# Side-chain changes in a nanobody against a bacterial GIY-YIG nuclease family protein

A lone cysteine sits in a strand of the target, a bacterial GIY-YIG nuclease family protein, at a site formed by strands and neighboring helices. The binder is a nanobody. All structures and effects on binding described here come from computational prediction, not measurement.

Target: MSSWFLYLVRTERGALYTGVSTDVQRRLEQHDSGRGAKSLRGAGALRLAFCAEVGERARALSLEARVKRLGKAQKERLVAAQPPPDGLNELLEELSGHRGAASRSADEESS

Starting nanobody: EVQLVESGGGVVQPGGSLRLSCVASRISSFLPMMAWYRQTPGNQRDWLATIDNGGDTYYADSVKGRFTVSRDNAKNTVYLQMNSLRPEDTALYYCRDQTGSYWGQGTLVTVSS

Predicted complex (target, then binder):
Amino acid sequence: MSSWFLYLVRTERGALYTGVSTDVQRRLEQHDSGRGAKSLRGAGALRLAFCAEVGERARALSLEARVKRLGKAQKERLVAAQPPPDGLNELLEELSGHRGAASRSADEESS
Amino acid sequence: EVQLVESGGGVVQPGGSLRLSCVASRISSFLPMMAWYRQTPGNQRDWLATIDNGGDTYYADSVKGRFTVSRDNAKNTVYLQMNSLRPEDTALYYCRDQTGSYWGQGTLVTVSS
Repeated sequence: MSSWFLYLVRTERGALYTGVSTDVQRRLEQHDSGRGAKSLRGAGALRLAFCAEVGERARALSLEARVKRLGKAQKERLVAAQPPPDGLNELLEELSGHRGAASRSADEESS
Repeated sequence: EVQLVESGGGVVQPGGSLRLSCVASRISSFLPMMAWYRQTPGNQRDWLATIDNGGDTYYADSVKGRFTVSRDNAKNTVYLQMNSLRPEDTALYYCRDQTGSYWGQGTLVTVSS
């Protein structure tokens, strides 16, 4: 079984779009050929700005949903930080305004 | 299937420079998002630098200003230029395709007087 990846792509106009895939390169080639996501049609050349192996499909979908809730500035901070896969959950909590101190289940990376 | 071959490691004096290369073969029409890591015995691999497929670069604070990642698309090669080397830079250096699970075999850098 192939591992799942979380990725962000940057359009020529600078927008960041979030996706998940088991084969990110093939997915980007589909976008180049016009067979990719509808929201990316006509976006010009795409640049991969972030990519991390995240394991199981369910985890990938959960992380994707969390990243899609981020605003542009928060996505830019994620890209600039280039977190490793096991640091993603902690960073996402910080970017989502974790100053409310809500007791949330933290994803468990081994430490 | 992507294959990665690192080279350019060796022994160098403190203050010296080395240029590492990572040649990728059997790649599609996209060059992947590539990163450099290093590892000392008993420790995790530390991220150093990333270059995306558009040429934007990102650096860990520990190497910013001393190391430069670059790529040559015509040769399917990613480079790590390491300047002002210090003994604590002694490590096994890896390149990685961040879109896959592949690691190179590593190239050893020893900084020693």

Residues are numbered sequentially along each chain, without an antibody numbering scheme. Each candidate is made from, and compared with, the best design so far, called the incumbent.

(1) The G54A variant is predicted to bind about as well as the starting design. Gly54, in the binder's CDR2, only grazes target Arg47, whereas alanine rests against it. The added methyl group fits but brings no evident benefit, so glycine stays.

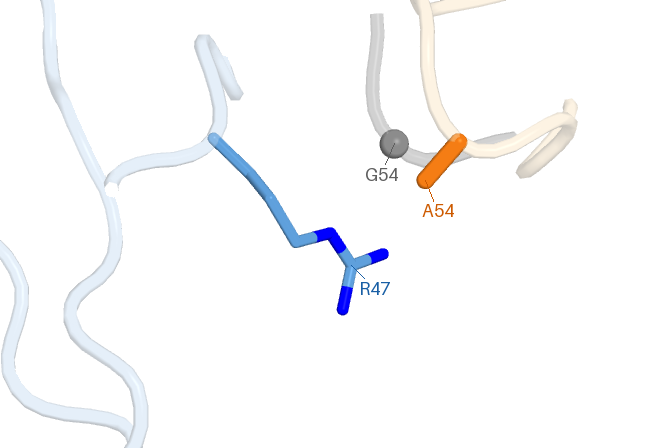
G54A beside target Arg47, with the old side chain in gray, the new one in orange and target residues in blue. These views use one predicted model apiece and draw its polar contacts as dashes; the discussion ignores those that don't recur across predictions.

(2) The next candidate carries F30T/T99M, and predicted binding worsens greatly. In the incumbent, CDR1 Phe30 brushes target Gln25, while CDR3 Thr99 lies against target Val24, Gln25 and Cys51 and hydrogen-bonds to Gln25. The candidate cannot be placed reliably on the target. Losing threonine's hydroxyl may matter, but either change could be responsible, and both are dropped.

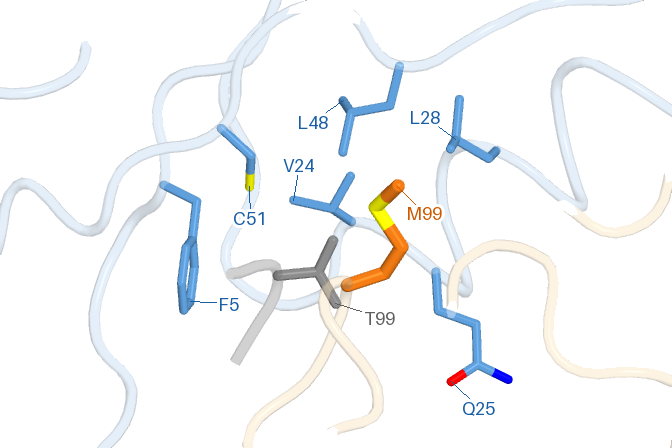
T99M with target Phe5, Val24, Gln25, Leu28, Leu48 and Cys51.

(3) Under P32F, modelled binding is better. Pro32 in CDR1 meets only target Gln25, while phenylalanine also reaches Leu28 and Glu29, probably helping by covering more of that helix. Binder Ser29 gains a hydrogen bond to target Gln25, and binder Asn53 gains one to the backbone of target Leu46, although binder Gln98 loses its bond to the backbone of target Cys51. This candidate becomes the incumbent.

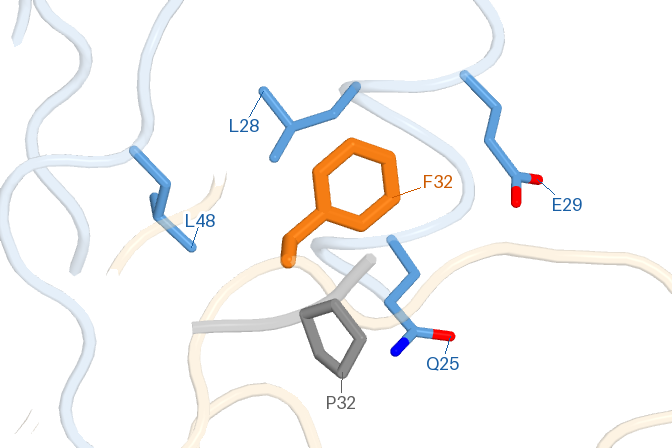
P32F with target Gln25, Leu28, Glu29 and Leu48.

(4) Consider R96D, which is expected to worsen binding. Arg96 in CDR3 forms a salt bridge with target Glu53, whereas aspartate makes no lasting contact, and the bond from binder Ser29 to target Gln25 also disappears. Replacing a complementary charge with a like charge is a plausible cause. Arginine is kept.

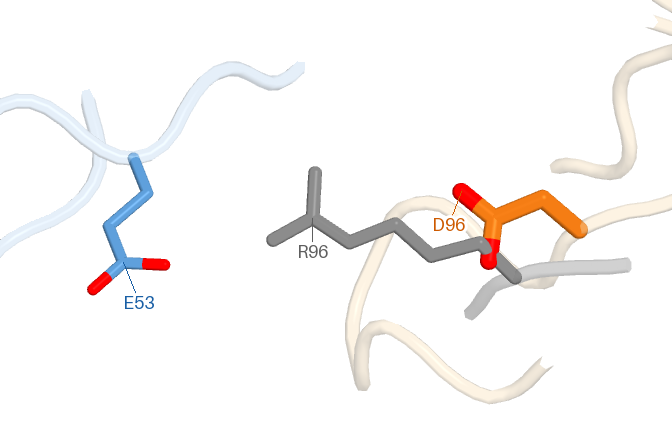
R96D near target Glu53.

(5) Computationally, the binder carrying M33L compares very favorably with the incumbent. Met33 in CDR1 lies along target Leu48, Ala49 and Phe50, and leucine keeps these contacts while adding Cys51. Binder Asp56 also gains a salt bridge to target Arg10. Branched and less flexible than methionine, leucine may fit this nonpolar stretch of strand more snugly. The change is carried forward.

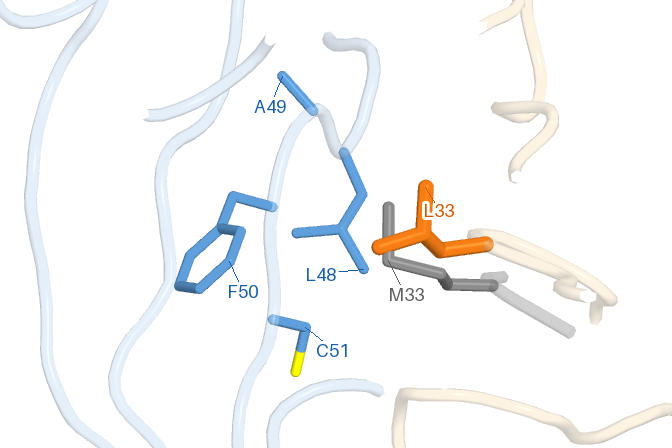
M33L against target Leu48, Ala49, Phe50 and Cys51.

(6) Predicted binding after S101D remains comparable. Ser101 in CDR3 hydrogen-bonds to target Glu53, while aspartate finds no stable partner. Elsewhere, binder Gln98 gains a hydrogen bond to target Gln82. The serine's bond may be dispensable, or the new bond may compensate. The incumbent stands.

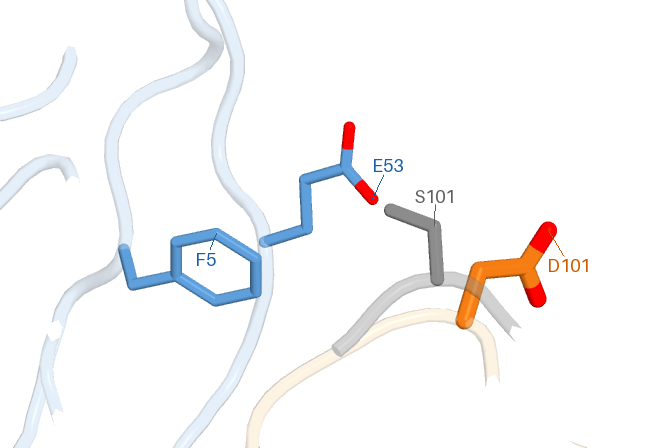
S101D with target Phe5 and Glu53.

(7) For the D56E variant, the modelled interface is about as good as the incumbent's. Asp56 in CDR2 forms salt bridges with target Arg10 and Arg47, whereas the longer glutamate only skims Arg47. The negative charge remains, and these particular ion pairs seem not to be essential. Aspartate stays.

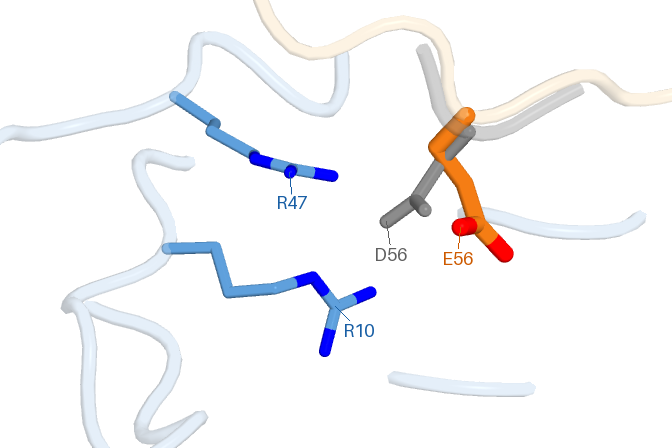
D56E near target Arg10 and Arg47.

(8) With F30K/D52N, predicted binding improves. CDR1 residue 30 bonds to target Gln25 through its backbone, whether it is phenylalanine or lysine. In CDR2, Asp52 leans on target Arg47, while asparagine sits against target Leu48 and hydrogen-bonds to its backbone. An amide can donate a hydrogen bond where a carboxylate cannot, which may explain the gain, though neither change is tested alone. Binder Asp56 loses its salt bridge to target Arg10. Both changes enter the incumbent.

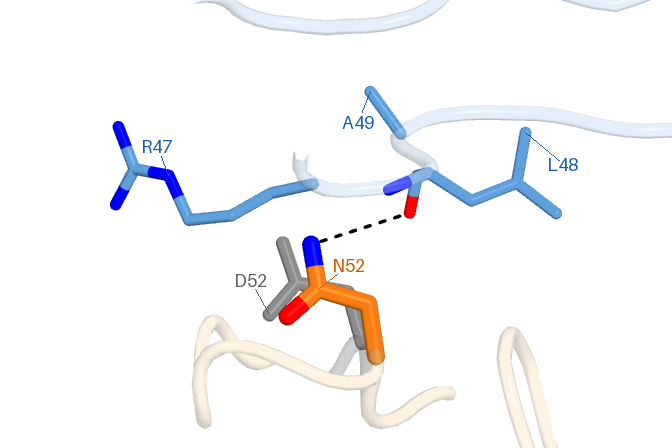
D52N with target Arg47, Leu48 and Ala49.

(9) Under G100A, computed binding is essentially unaffected. Gly100 in CDR3 makes glancing contact with target Phe5 and Glu53, and alanine only with Phe5. The position appears peripheral, with room for a methyl group but no reward for it. Glycine is retained.

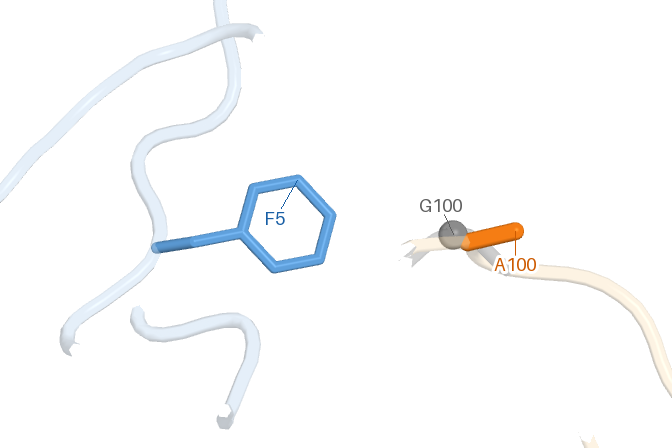
G100A beside target Phe5.

(10) Consider D56P, which is predicted to weaken binding sharply. Binder Asp56 lies against target Arg47 and forms a salt bridge with it, but proline scarcely reaches it. Contacts between binder Trp47 and target Ala81, and between binder Asn52 and target Leu48, are lost too. Since glutamate earlier gave up the salt bridges without penalty, the likelier causes are the loss of negative charge or proline's constraint on the CDR2 backbone. The change is discarded.

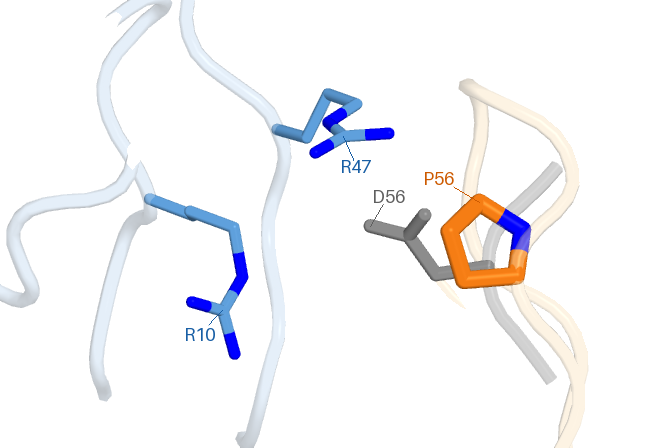
D56P near target Arg10 and Arg47.

(11) Computationally, the binder carrying Y58H binds comparably to the incumbent. Tyr58 in CDR2 contacts target Val79 and Gln82. Histidine keeps Val79 and trades Gln82 for Ala80, while binder Phe32 picks up contact with target Glu29. Either ring seems adequate against the end of this helix, and tyrosine stays.

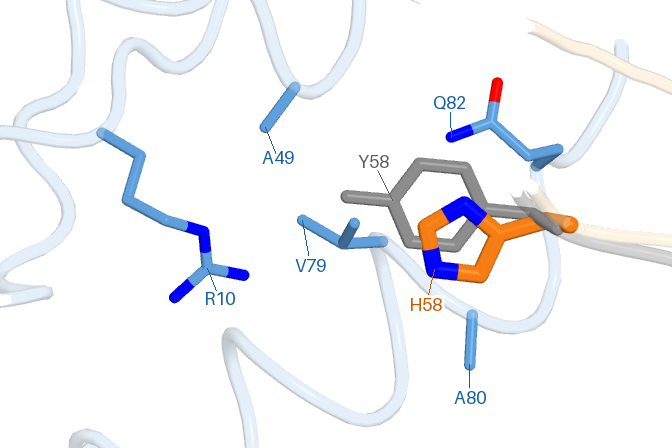
Y58H with target Arg10, Ala49, Val79, Ala80 and Gln82.

(12) Predicted binding after D56Q/T99W deteriorates greatly. Neutral glutamine gives up binder Asp56's salt bridge to target Arg47 and only brushes Arg10. Tryptophan contacts target Phe5, Val24 and Gln25 but lacks binder Thr99's contact with Cys51 and its hydrogen bond to Gln25. Binder Asn53 gains contact with target Arg47, while binder Ser101 loses its bond to target Glu53. Lost charge, added bulk or both may be at fault, and neither change is kept.

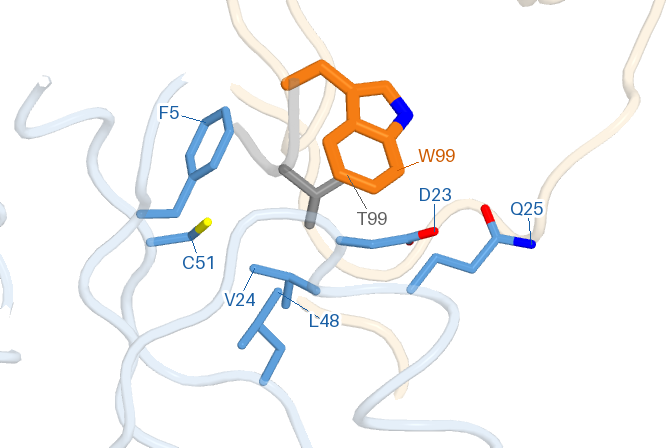
T99W with target Phe5, Asp23, Val24, Gln25, Leu48 and Cys51.

(13) The N52V variant is expected to bind far worse. Valine cannot reproduce binder Asn52's hydrogen bond to the backbone of target Leu48, and it sits only loosely near Leu48 and Ala49. Neighboring binder Asn53 also loses its bonds to the backbone of target Leu46 and Leu48. New contacts elsewhere, including a bond from binder Asp97 to target Gln25, do not compensate. Asn52 apparently helps hold CDR2 against the strand, and it is retained.

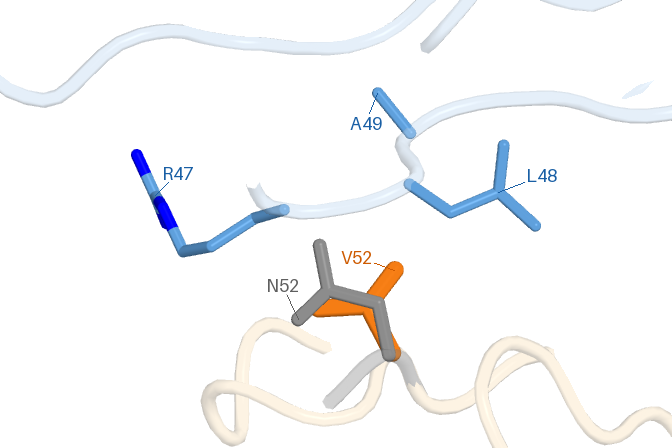
N52V with target Arg47, Leu48 and Ala49.

(14) For Y58L/T99L, modelled binding worsens markedly. Leu58 keeps the tyrosine's contacts with target Val79 and Gln82 and adds Ala80. Leu99 touches target Val24, Gln25 and Leu48 but loses threonine's Cys51 contact and hydrogen bond to Gln25. In CDR1, the backbone bond to target Gln25 shifts from Lys30 to Ser28, while Phe32 and Leu33 lose contact with target Leu48 and Ala49, respectively. Suspicion again falls on replacing Thr99, although that change is never isolated. The incumbent stands.

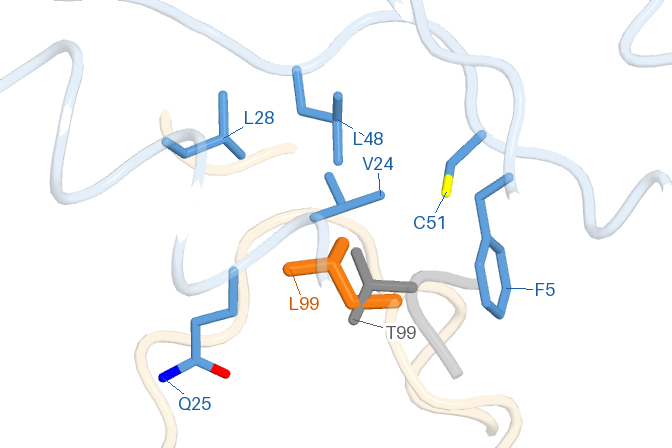
T99L with target Phe5, Val24, Gln25, Leu28, Leu48 and Cys51.

(15) Under N52F, predicted binding is far worse. Where binder Asn52 hydrogen-bonds to the backbone of target Leu48, phenylalanine leaves the nanobody without a dependable modelled position. Like valine, it has no side-chain hydrogen-bond donor, and its ring may also crowd the strand. Asparagine stays.

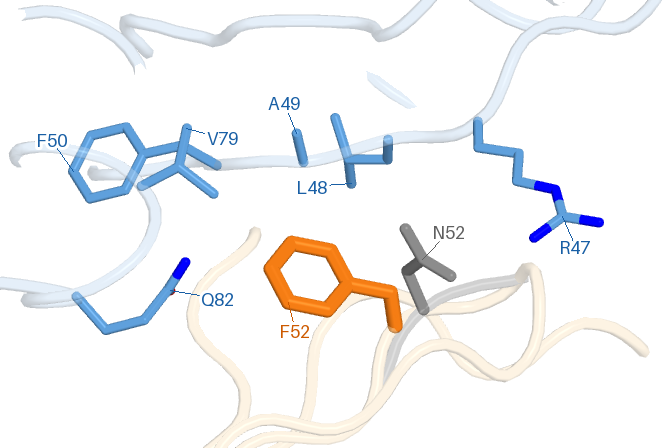
N52F with target Arg47, Leu48, Ala49, Phe50, Val79 and Gln82.

(16) Consider D56E, now on the incumbent carrying Lys30 and Asn52, where it is predicted to leave binding much as it was. Glutamate preserves aspartate's contact and salt bridge with target Arg47 and adds a bridge to Arg10. As before, the exact ion pairing seems to matter little while the residue is acidic. The change is not adopted.

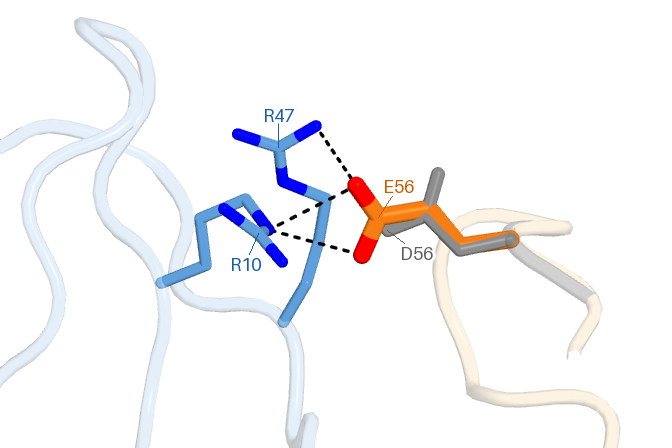
D56E with target Arg10 and Arg47.

The best design overall is candidate 8, which carries F30K/P32F/M33L/D52N. It is predicted to bind far better than the starting nanobody, and its interface is modelled with confidence.

Final nanobody: EVQLVESGGGVVQPGGSLRLSCVASRISSKLFLMAWYRQTPGNQRDWLATINNGGDTYYADSVKGRFTVSRDNAKNTVYLQMNSLRPEDTALYYCRDQTGSYWGQGTLVTVSS

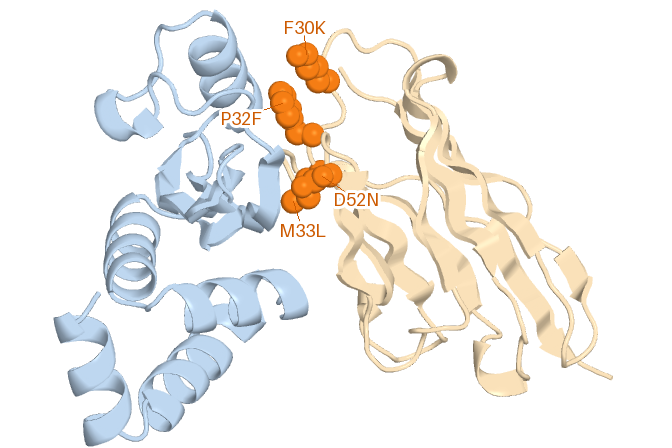
The whole final complex, with the target in pale blue, the binder in pale orange and the side chains that differ from the start as orange spheres.

The predictions favor a binder that covers the target's strand from Leu48 to Cys51 and the helix bearing Gln25. Leucine at binder position 33 suits the strand, and phenylalanine at 32 spans target Gln25, Leu28 and Leu48. Asparagines at binder positions 52 and 53 supply hydrogen bonds to the target backbone at Leu46 and Leu48. Small, polar threonine at 99 fits against target Val24 and Cys51 while bonding to Gln25. Lysine at 30 accompanies a gain, but its own contribution is unknown.

Around this core, the predictions favor an acidic residue at binder position 56, near target Arg47, and arginine over aspartate at 96, which meets target Glu53 in the earlier designs. Tyrosine or histidine serves at 58, while 54, 100 and 101 tolerate the small substitutions tried. They disfavor nonpolar side chains at 52 and proline at 56. Larger hydrophobic residues at 99 also look risky, though each is seen only alongside another change.